# Designing a minibinder for a LytTR domain

The starting design is an 85-residue helical minibinder, modelled against a LytTR family DNA-binding domain-containing protein from Lactobacillaceae.

Target sequence: MVQIDQIIAIEVFENELTIYTHEKIYRLRGQLKKMTERINDGNFVQISKNTVINLNHLDSLETAFSGNMTAFLTDDLKFSVSRKYLTELKGQLGM

Starting design: MPDMTLEEALEEAMRLYAEWAAAGGNADDPDEDEAIFQAVARVAHKHLSLEDRQIFRSFLIDNRGLFAAGRDDELRARFEELLAQ

A model of the two together, with the target as the first chain:
């Protein structure tokens, strides 16, 4: 069982979850919403339709094309933050 | 099983963005912008190895505006520079 604090980000495509951790990348069947509910941790914030990140692993946010942002995480991981999810993310960060 | 090269994924991404633009795609509309980005990301997930997928995602993120603007020659040049590293 993966320790929640080791999870950097979770991505889904067609019911395949990819869970990014420092040590390895896990792949399993599932839905992002159900996985997020199971984790039940306020540091996990959705940043796009298919991606949730762990704020404990967020290094920085930078402006990007057309009002989107890029989230830079630990282990040189980066993901696009969709404009539709920026308000929620900024709220969780106290911005 | 991966069935595309990075170069093939780049060409497919440019093709998808061109179709989107021809159909009236508007990057200023958040739903339309996210829809095309995710469609391209889905191609990478479906057809690339895990390693190539990470490379392609970074390139897509870094050059999103060039894709939306149809700057195919510039995209190809930047992609060649990336692969030469």
């Amino acid at each position: 069982m993966v320790q929640i604090d080791q999870i950097i980000a979770i991505e889904v495509f067609e019911n395949e979850l990819t869970i990014y951790t420092h040590e390895k990348i896990y792949r399993l069947r599932g839905q992002l919403k159900k996985m997020t509910e199971r984790i039940n941790d306020g540091n996990f914030v959705q940043i796009s339709k298919n991606t949730v990140i762990n704020l404990n692993h967020l290094d920085s946010l930078e402006t990007a094309f057309s009002g989107n942002m890029t989230a830079f995480l630990t282990d040189d991981l980066k993901f696009s933050v969709s404009r539709k999810y920026l308000t929620e993310l900024k709220g969780q960060l106290g911005m | 099983m991966p069935d595309m090269t990075l170069e093939e994924a780049l060409e497919e991404a440019m093709r998808l963005y061109a179709e989107w633009a021809a159909a009236g795609g508007n990057a200023d509309d958040p739903d339309e912008d996210e829809a095309i980005f995710q469609a391209v990301a889905r191609v990478a997930h479906k057809h690339l190895s895990l390693e190539d997928r990470q490379i392609f995602r970074s390139f897509l993120i870094d050059n999103r505006g060039l894709f939306a603007a149809g700057r195919d020659d510039e995209l190809r040049a930047r992609f060649e520079e990336l692969l030469a590293q």

The binder lays its second and third helices across the target's strands and loops. Helix 2 runs from target R83 and K84 to target F13, while helix 3 meets target I25, Y20 and the strand from K78 to S80. The binder loop before helix 2 reaches target F65 and S66.

All structures and outcomes here come from computational predictions of the interface, not from measurements. Each candidate makes one mutation in the working design, the best so far, and is compared with it.

## Candidate 1

Q: What does D62Y, in binder helix 3, do?

A: It ranks far lower. Binder D62 forms a salt bridge with target K78, and with tyrosine the model finds no reliable placement for the binder. A bulky, neutral ring probably cannot replace that charge pairing, so D62 stays.

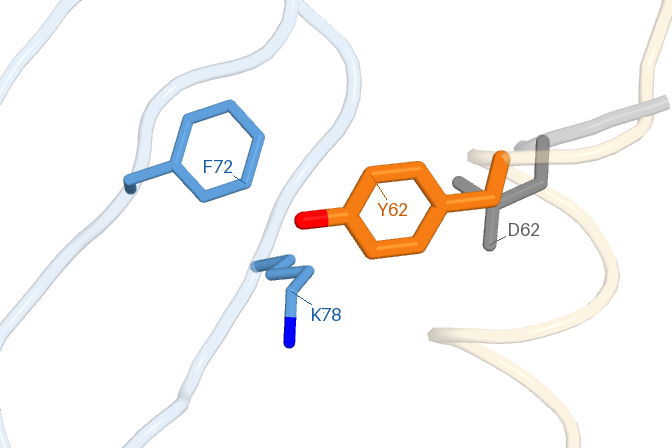
D62Y with target F72 and K78; in close-ups the old side chain is gray, the new one orange and the target's residues blue. The close-ups each come from a single predicted structure, whose polar contacts are dashed; the text goes by what most predictions agree on, which may be fewer bonds.

## Candidate 2

Q: How does R64M, in the same helix, fare?

A: Predicted affinity decreases sharply. Binder R64 rests against target F65 and hydrogen-bonds to target S80, whereas the methionine variant has no dependable docked structure. A wholly nonpolar side chain may suit this partly polar site poorly. R64 is retained.

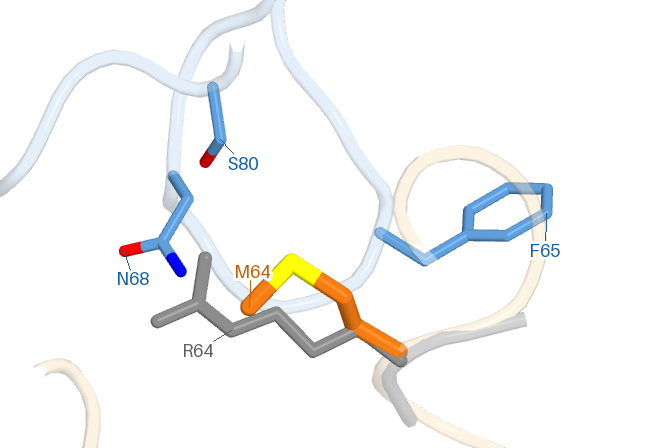
R64M with target F65, N68 and S80.

## Candidate 3

Q: What follows from D28Y, in the loop before binder helix 2?

A: The mutation is computed to be unfavorable and is dropped. Binder D28 hydrogen-bonds to target R83 through backbone atoms, but tyrosine only grazes target F65 and S66.

The neighbors rearrange too. Binder A27 and D33 lose their bonds to target R83, and binder D31 switches its salt bridge from target K84 to R83. The ring seems to unsettle this region, with too little new packing to compensate.

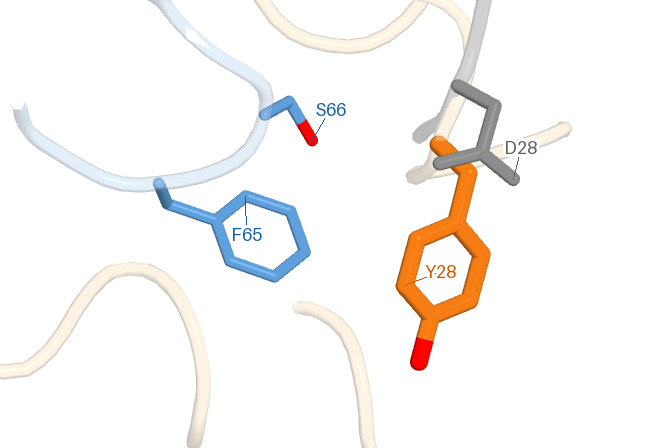
D28Y with target F65 and S66, the old binder laid onto the new pose.

## Candidate 4

Q: What happens with A27V, in the same loop?

A: It ranks higher and becomes the working design. Like alanine, binder V27 lies against target F65 and makes backbone hydrogen bonds with target S66 and R83, although binder D28 loses its own bond to R83. The larger nonpolar side chain may fit more snugly, but the contacts alone do not explain the gain.

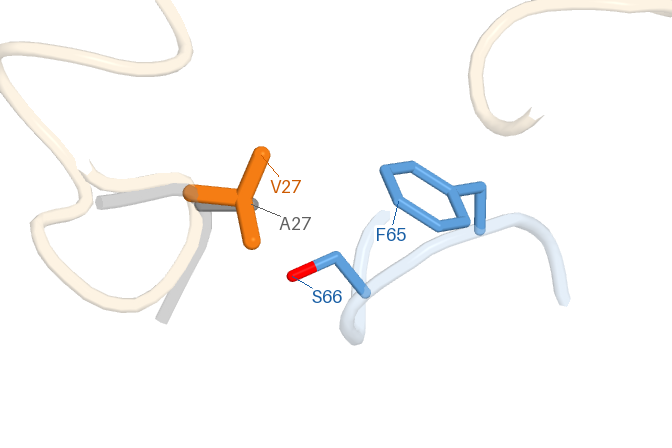
A27V with target F65 and S66.

## Candidate 5

Q: How does the charge reversal R53E, in binder helix 3, compare?

A: Predicted affinity increases, and E53 joins V27 in the working design. Binder R53 sits close to target R27, positive against positive. Glutamate turns this into a salt bridge, and binder H45 gains a hydrogen bond to the same arginine. E53 is itself near the negative target E11, but the new attraction apparently outweighs that cost.

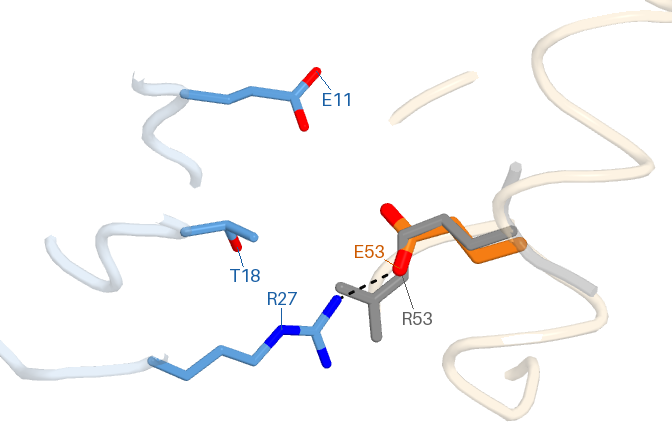
R53E with target E11, T18 and R27.

## Candidate 6

Q: What is the effect of R64Q, in binder helix 3?

A: The ranking holds about level, so R64 stays. Glutamine only brushes target F65, N68 and S80, without arginine's hydrogen bond. Binder R57 also trades its bonds to target E11 and Y20 for one to the backbone of target K78.

Arginine's particular contacts therefore look dispensable. Polarity may be what separates glutamine from methionine, though methionine was tried in an earlier design.

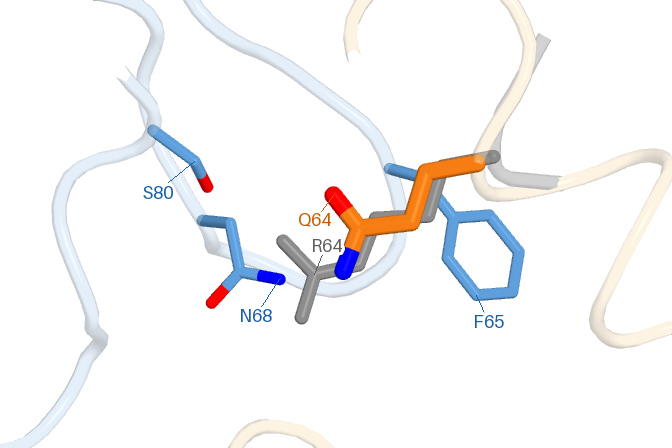
R64Q with target F65, N68 and S80.

## Candidate 7

Q: What does R57L, also in helix 3, do?

A: By the model, this candidate is far less likely to bind, and it is discarded. Binder R57 forms a salt bridge with target E11, hydrogen-bonds to target Y20 and leans on target F79. With leucine, no trustworthy complex emerges, perhaps because a branched hydrocarbon leaves those polar groups without a partner.

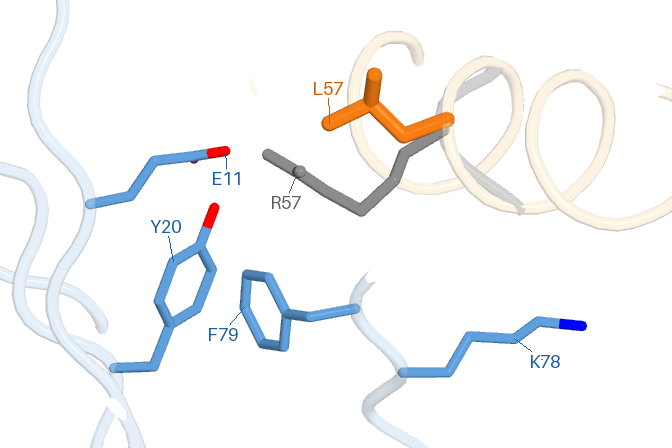
R57L with target E11, Y20, K78 and F79, the variant laid onto the earlier design's pose.

## Candidate 8

Q: How does R57Q fare at the same position?

A: Predicted affinity is about unchanged, and R57 remains. Glutamine makes no consistent contact with the target, while binder D31 gains packing against target K84. Losing the salt bridge to target E11 thus cannot alone explain the leucine result. More likely, this site accepts a polar side chain and resists a greasy one.

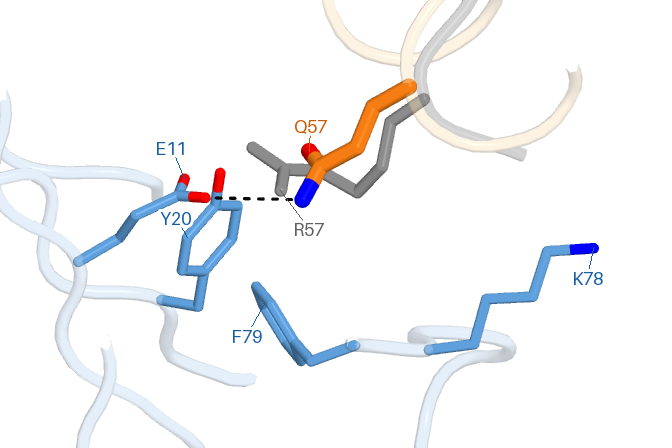
R57Q with target E11, Y20, K78 and F79.

## Candidate 9

Q: What comes of D28E, in the binder loop?

A: It is computed to be neutral and is not adopted. In the working design, binder D28 only skims target S66 and R83, and glutamate does the same. This position appears to tolerate a longer acid more readily than an aromatic ring.

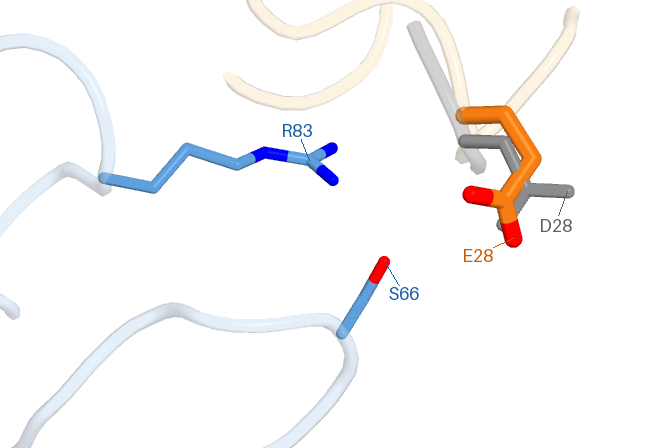
D28E with target S66 and R83.

## Candidate 10

Q: What does A68S, in binder helix 3, do?

A: It ranks about the same, so A68 stays. Both small side chains sit against target F65, and serine's hydroxyl finds no hydrogen-bond partner on the target. Added packing between binder D31 and target K84 brings no evident benefit.

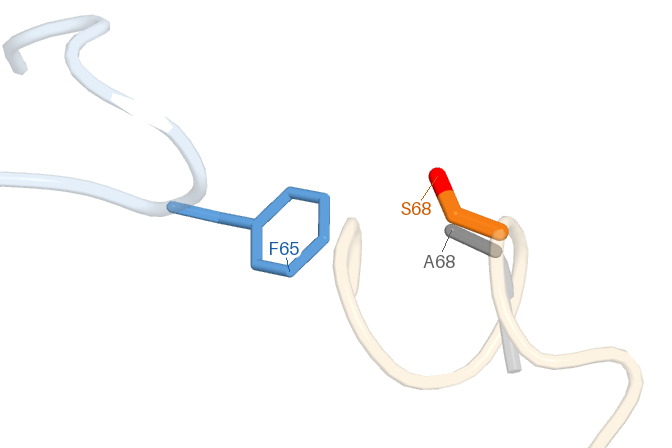
A68S with target F65.

## Candidate 11

Q: How does the charge reversal E34K, in binder helix 2, compare?

A: It is computed to be strongly unfavorable and is set aside. In the working design, binder E34 lies along target K49 and hydrogen-bonds to its backbone and to target S82. The lysine variant cannot be docked with confidence. Lysine cannot accept hydrogen bonds as a carboxylate does, and it is probably repelled by target K49 and K84.

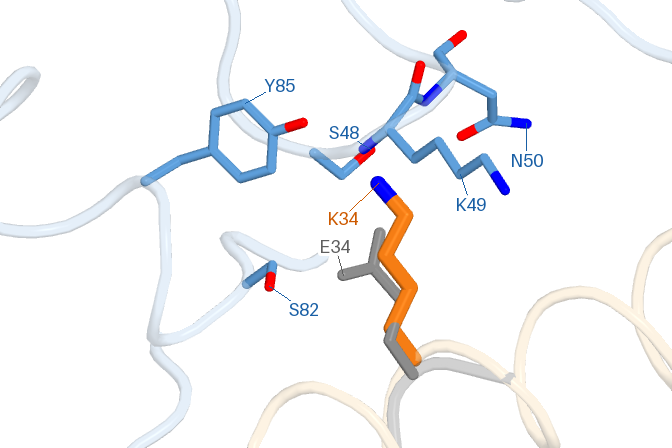
E34K with target S48, K49, N50, S82 and Y85, the variant laid onto the earlier design's pose.

## Candidate 12

Q: What follows from H45Q, in the same helix?

A: Predicted affinity decreases, so H45 is kept. Glutamine preserves histidine's packing on target F13 and its hydrogen bond to target E16, but not the bond to target R27. Binder R57 also loses its bond to target Y20. The histidine ring seems better shaped to serve these neighboring target side chains at once.

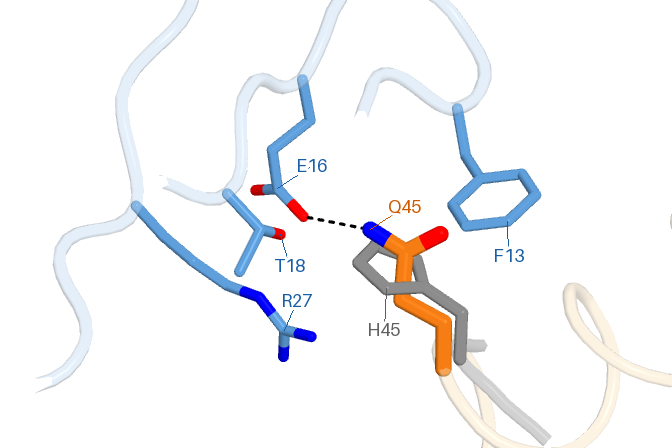
H45Q with target F13, E16, T18 and R27.

## Candidate 13

Q: What is the effect of V27I, in the binder loop?

A: The model finds it about as likely to bind, and V27 stays. Isoleucine repeats valine's contact with target F65 and its backbone hydrogen bond with target R83. Binder Q38 settles against target N50, with no clear payoff.

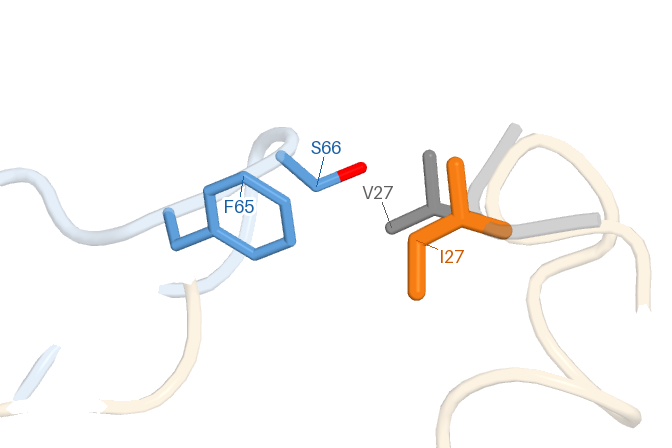
V27I with target F65 and S66.

## Candidate 14

Q: How does V27W fare at that position?

A: The ranking hardly moves, leaving valine in place. Tryptophan also rests on target F65 and keeps the backbone bond with target R83. The site seems open enough to take a large ring, yet size beyond valine earns nothing.

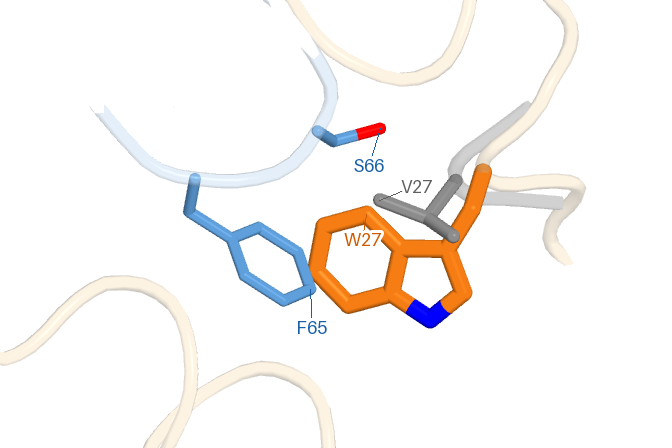
V27W with target F65 and S66.

## Candidate 15

Q: What does L50Y, in binder helix 3, do?

A: Predicted affinity stays much the same, and L50 is retained. Leucine contacts target I25, and tyrosine extends that packing to target Y20. Binder H45 meanwhile loses its hydrogen bond to target R27, so the gain and loss may cancel.

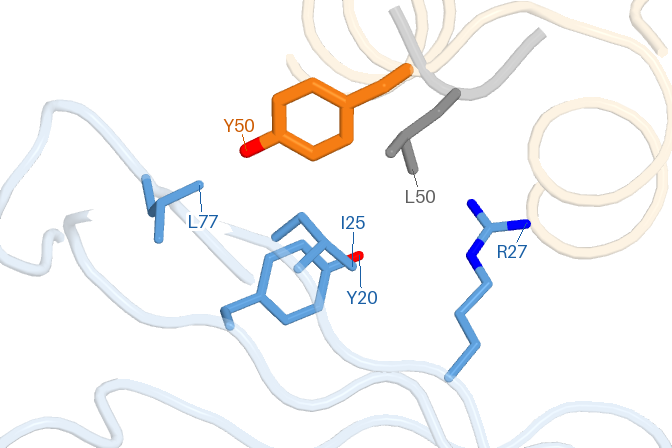
L50Y with target Y20, I25, R27 and L77.

## Candidate 16

Q: What happens with R64S, further along helix 3?

A: It ranks level with the working design, which keeps R64. Serine scarcely reaches target F65 and lacks the bond to target S80. Binder I61 leaves target T70, while binder D28, D31 and Q54 gain contacts with target R83, K84 and I25, respectively. As with glutamine, a polar replacement appears acceptable.

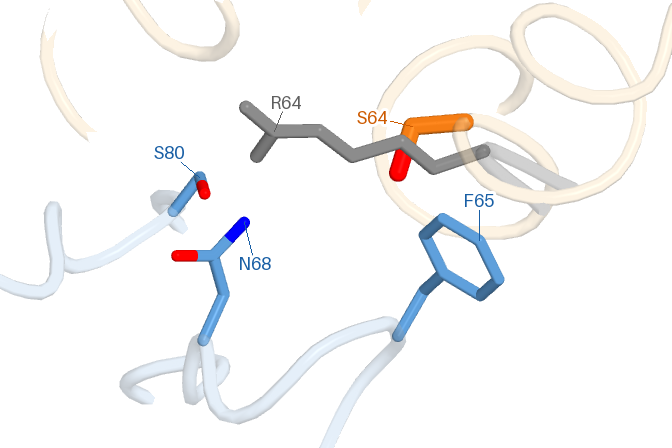
R64S with target F65, N68 and S80.

## Candidate 17

Q: How does the charge reversal D62R, in binder helix 3, compare?

A: Predicted affinity decreases steeply, so D62 stays. Arginine puts a positive charge where aspartate pairs with target K78, and the model offers no credible binding arrangement. Together with the tyrosine result, this suggests that the acid matters here.

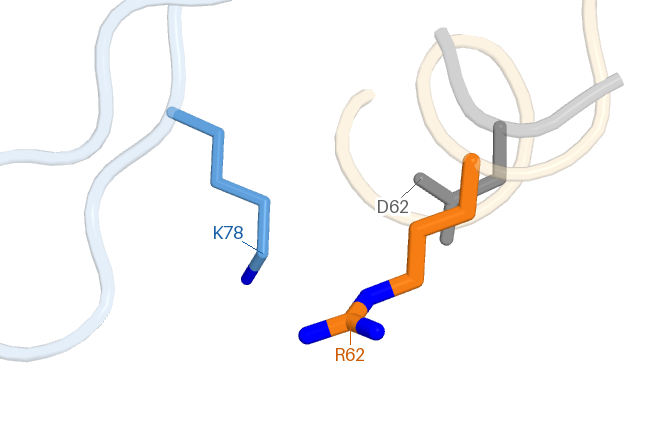
D62R with target K78.

## Candidate 18

Q: What comes of E34D, in binder helix 2?

A: It is computed to be favorable and becomes the working design. The shorter acid keeps the hydrogen bond to target S82 but gives up target K49. Binder D31 and Q54 gain packing on target K84 and I25, and binder R57 shifts a hydrogen bond from target Y20 to the backbone of target K78. Binder V27 and I61 lose touch with target F65 and T70.

Aspartate may let the helices seat better while preserving the negative charge that lysine reverses, though these mixed changes give no single explanation.

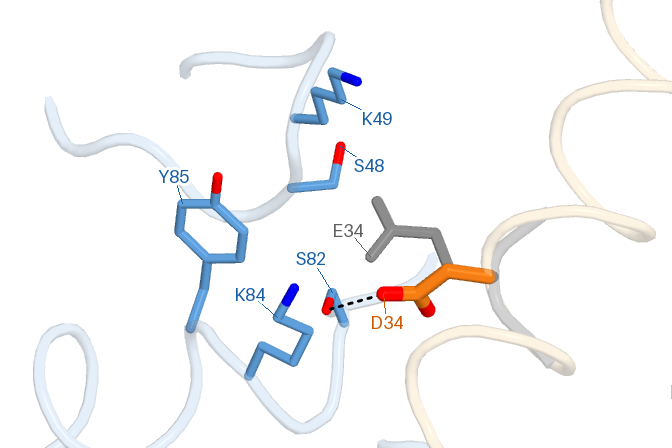
E34D with target S48, K49, S82, K84 and Y85.

## The resulting design

The best design overall carries A27V, R53E and E34D. It ranks far higher than the start, and its interface is predicted with confidence.

Final design: MPDMTLEEALEEAMRLYAEWAAAGGNVDDPDEDDAIFQAVARVAHKHLSLEDEQIFRSFLIDNRGLFAAGRDDELRARFEELLAQ

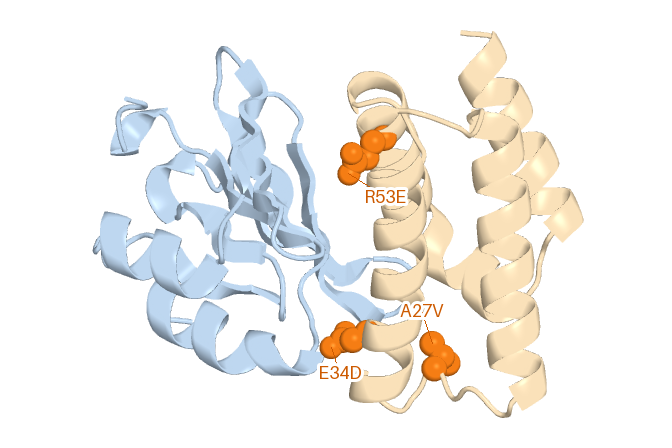
The whole final complex, with the target pale blue, the binder pale orange and the side chains that differ from the start as orange spheres.

## What this target wants from a binder

The predictions favor acids facing the target's basic patches: binder D62 at target K78, binder E53 at target R27, and binder D34 at target S82, near K84. They disfavor a positive charge at any of these binder positions. Histidine is preferred to glutamine at binder 45, where it links target F13, E16 and R27.

Binder positions 57 and 64 appear to need polarity more than arginine itself, with leucine at 57 and methionine at 64 the choices to avoid. In the loop, the model prefers valine to alanine at binder 27, finds no gain from larger residues there, and disfavors tyrosine at binder 28. Binder 50 accepts leucine or tyrosine against target I25.

The modelled interface also rests on binder F37, A41, R42 and I61 packing against target S80, F13 and F79, and on binder D31 and D33 pairing with target K84 and R83. Those binder positions are never mutated here, so their preferences remain untested.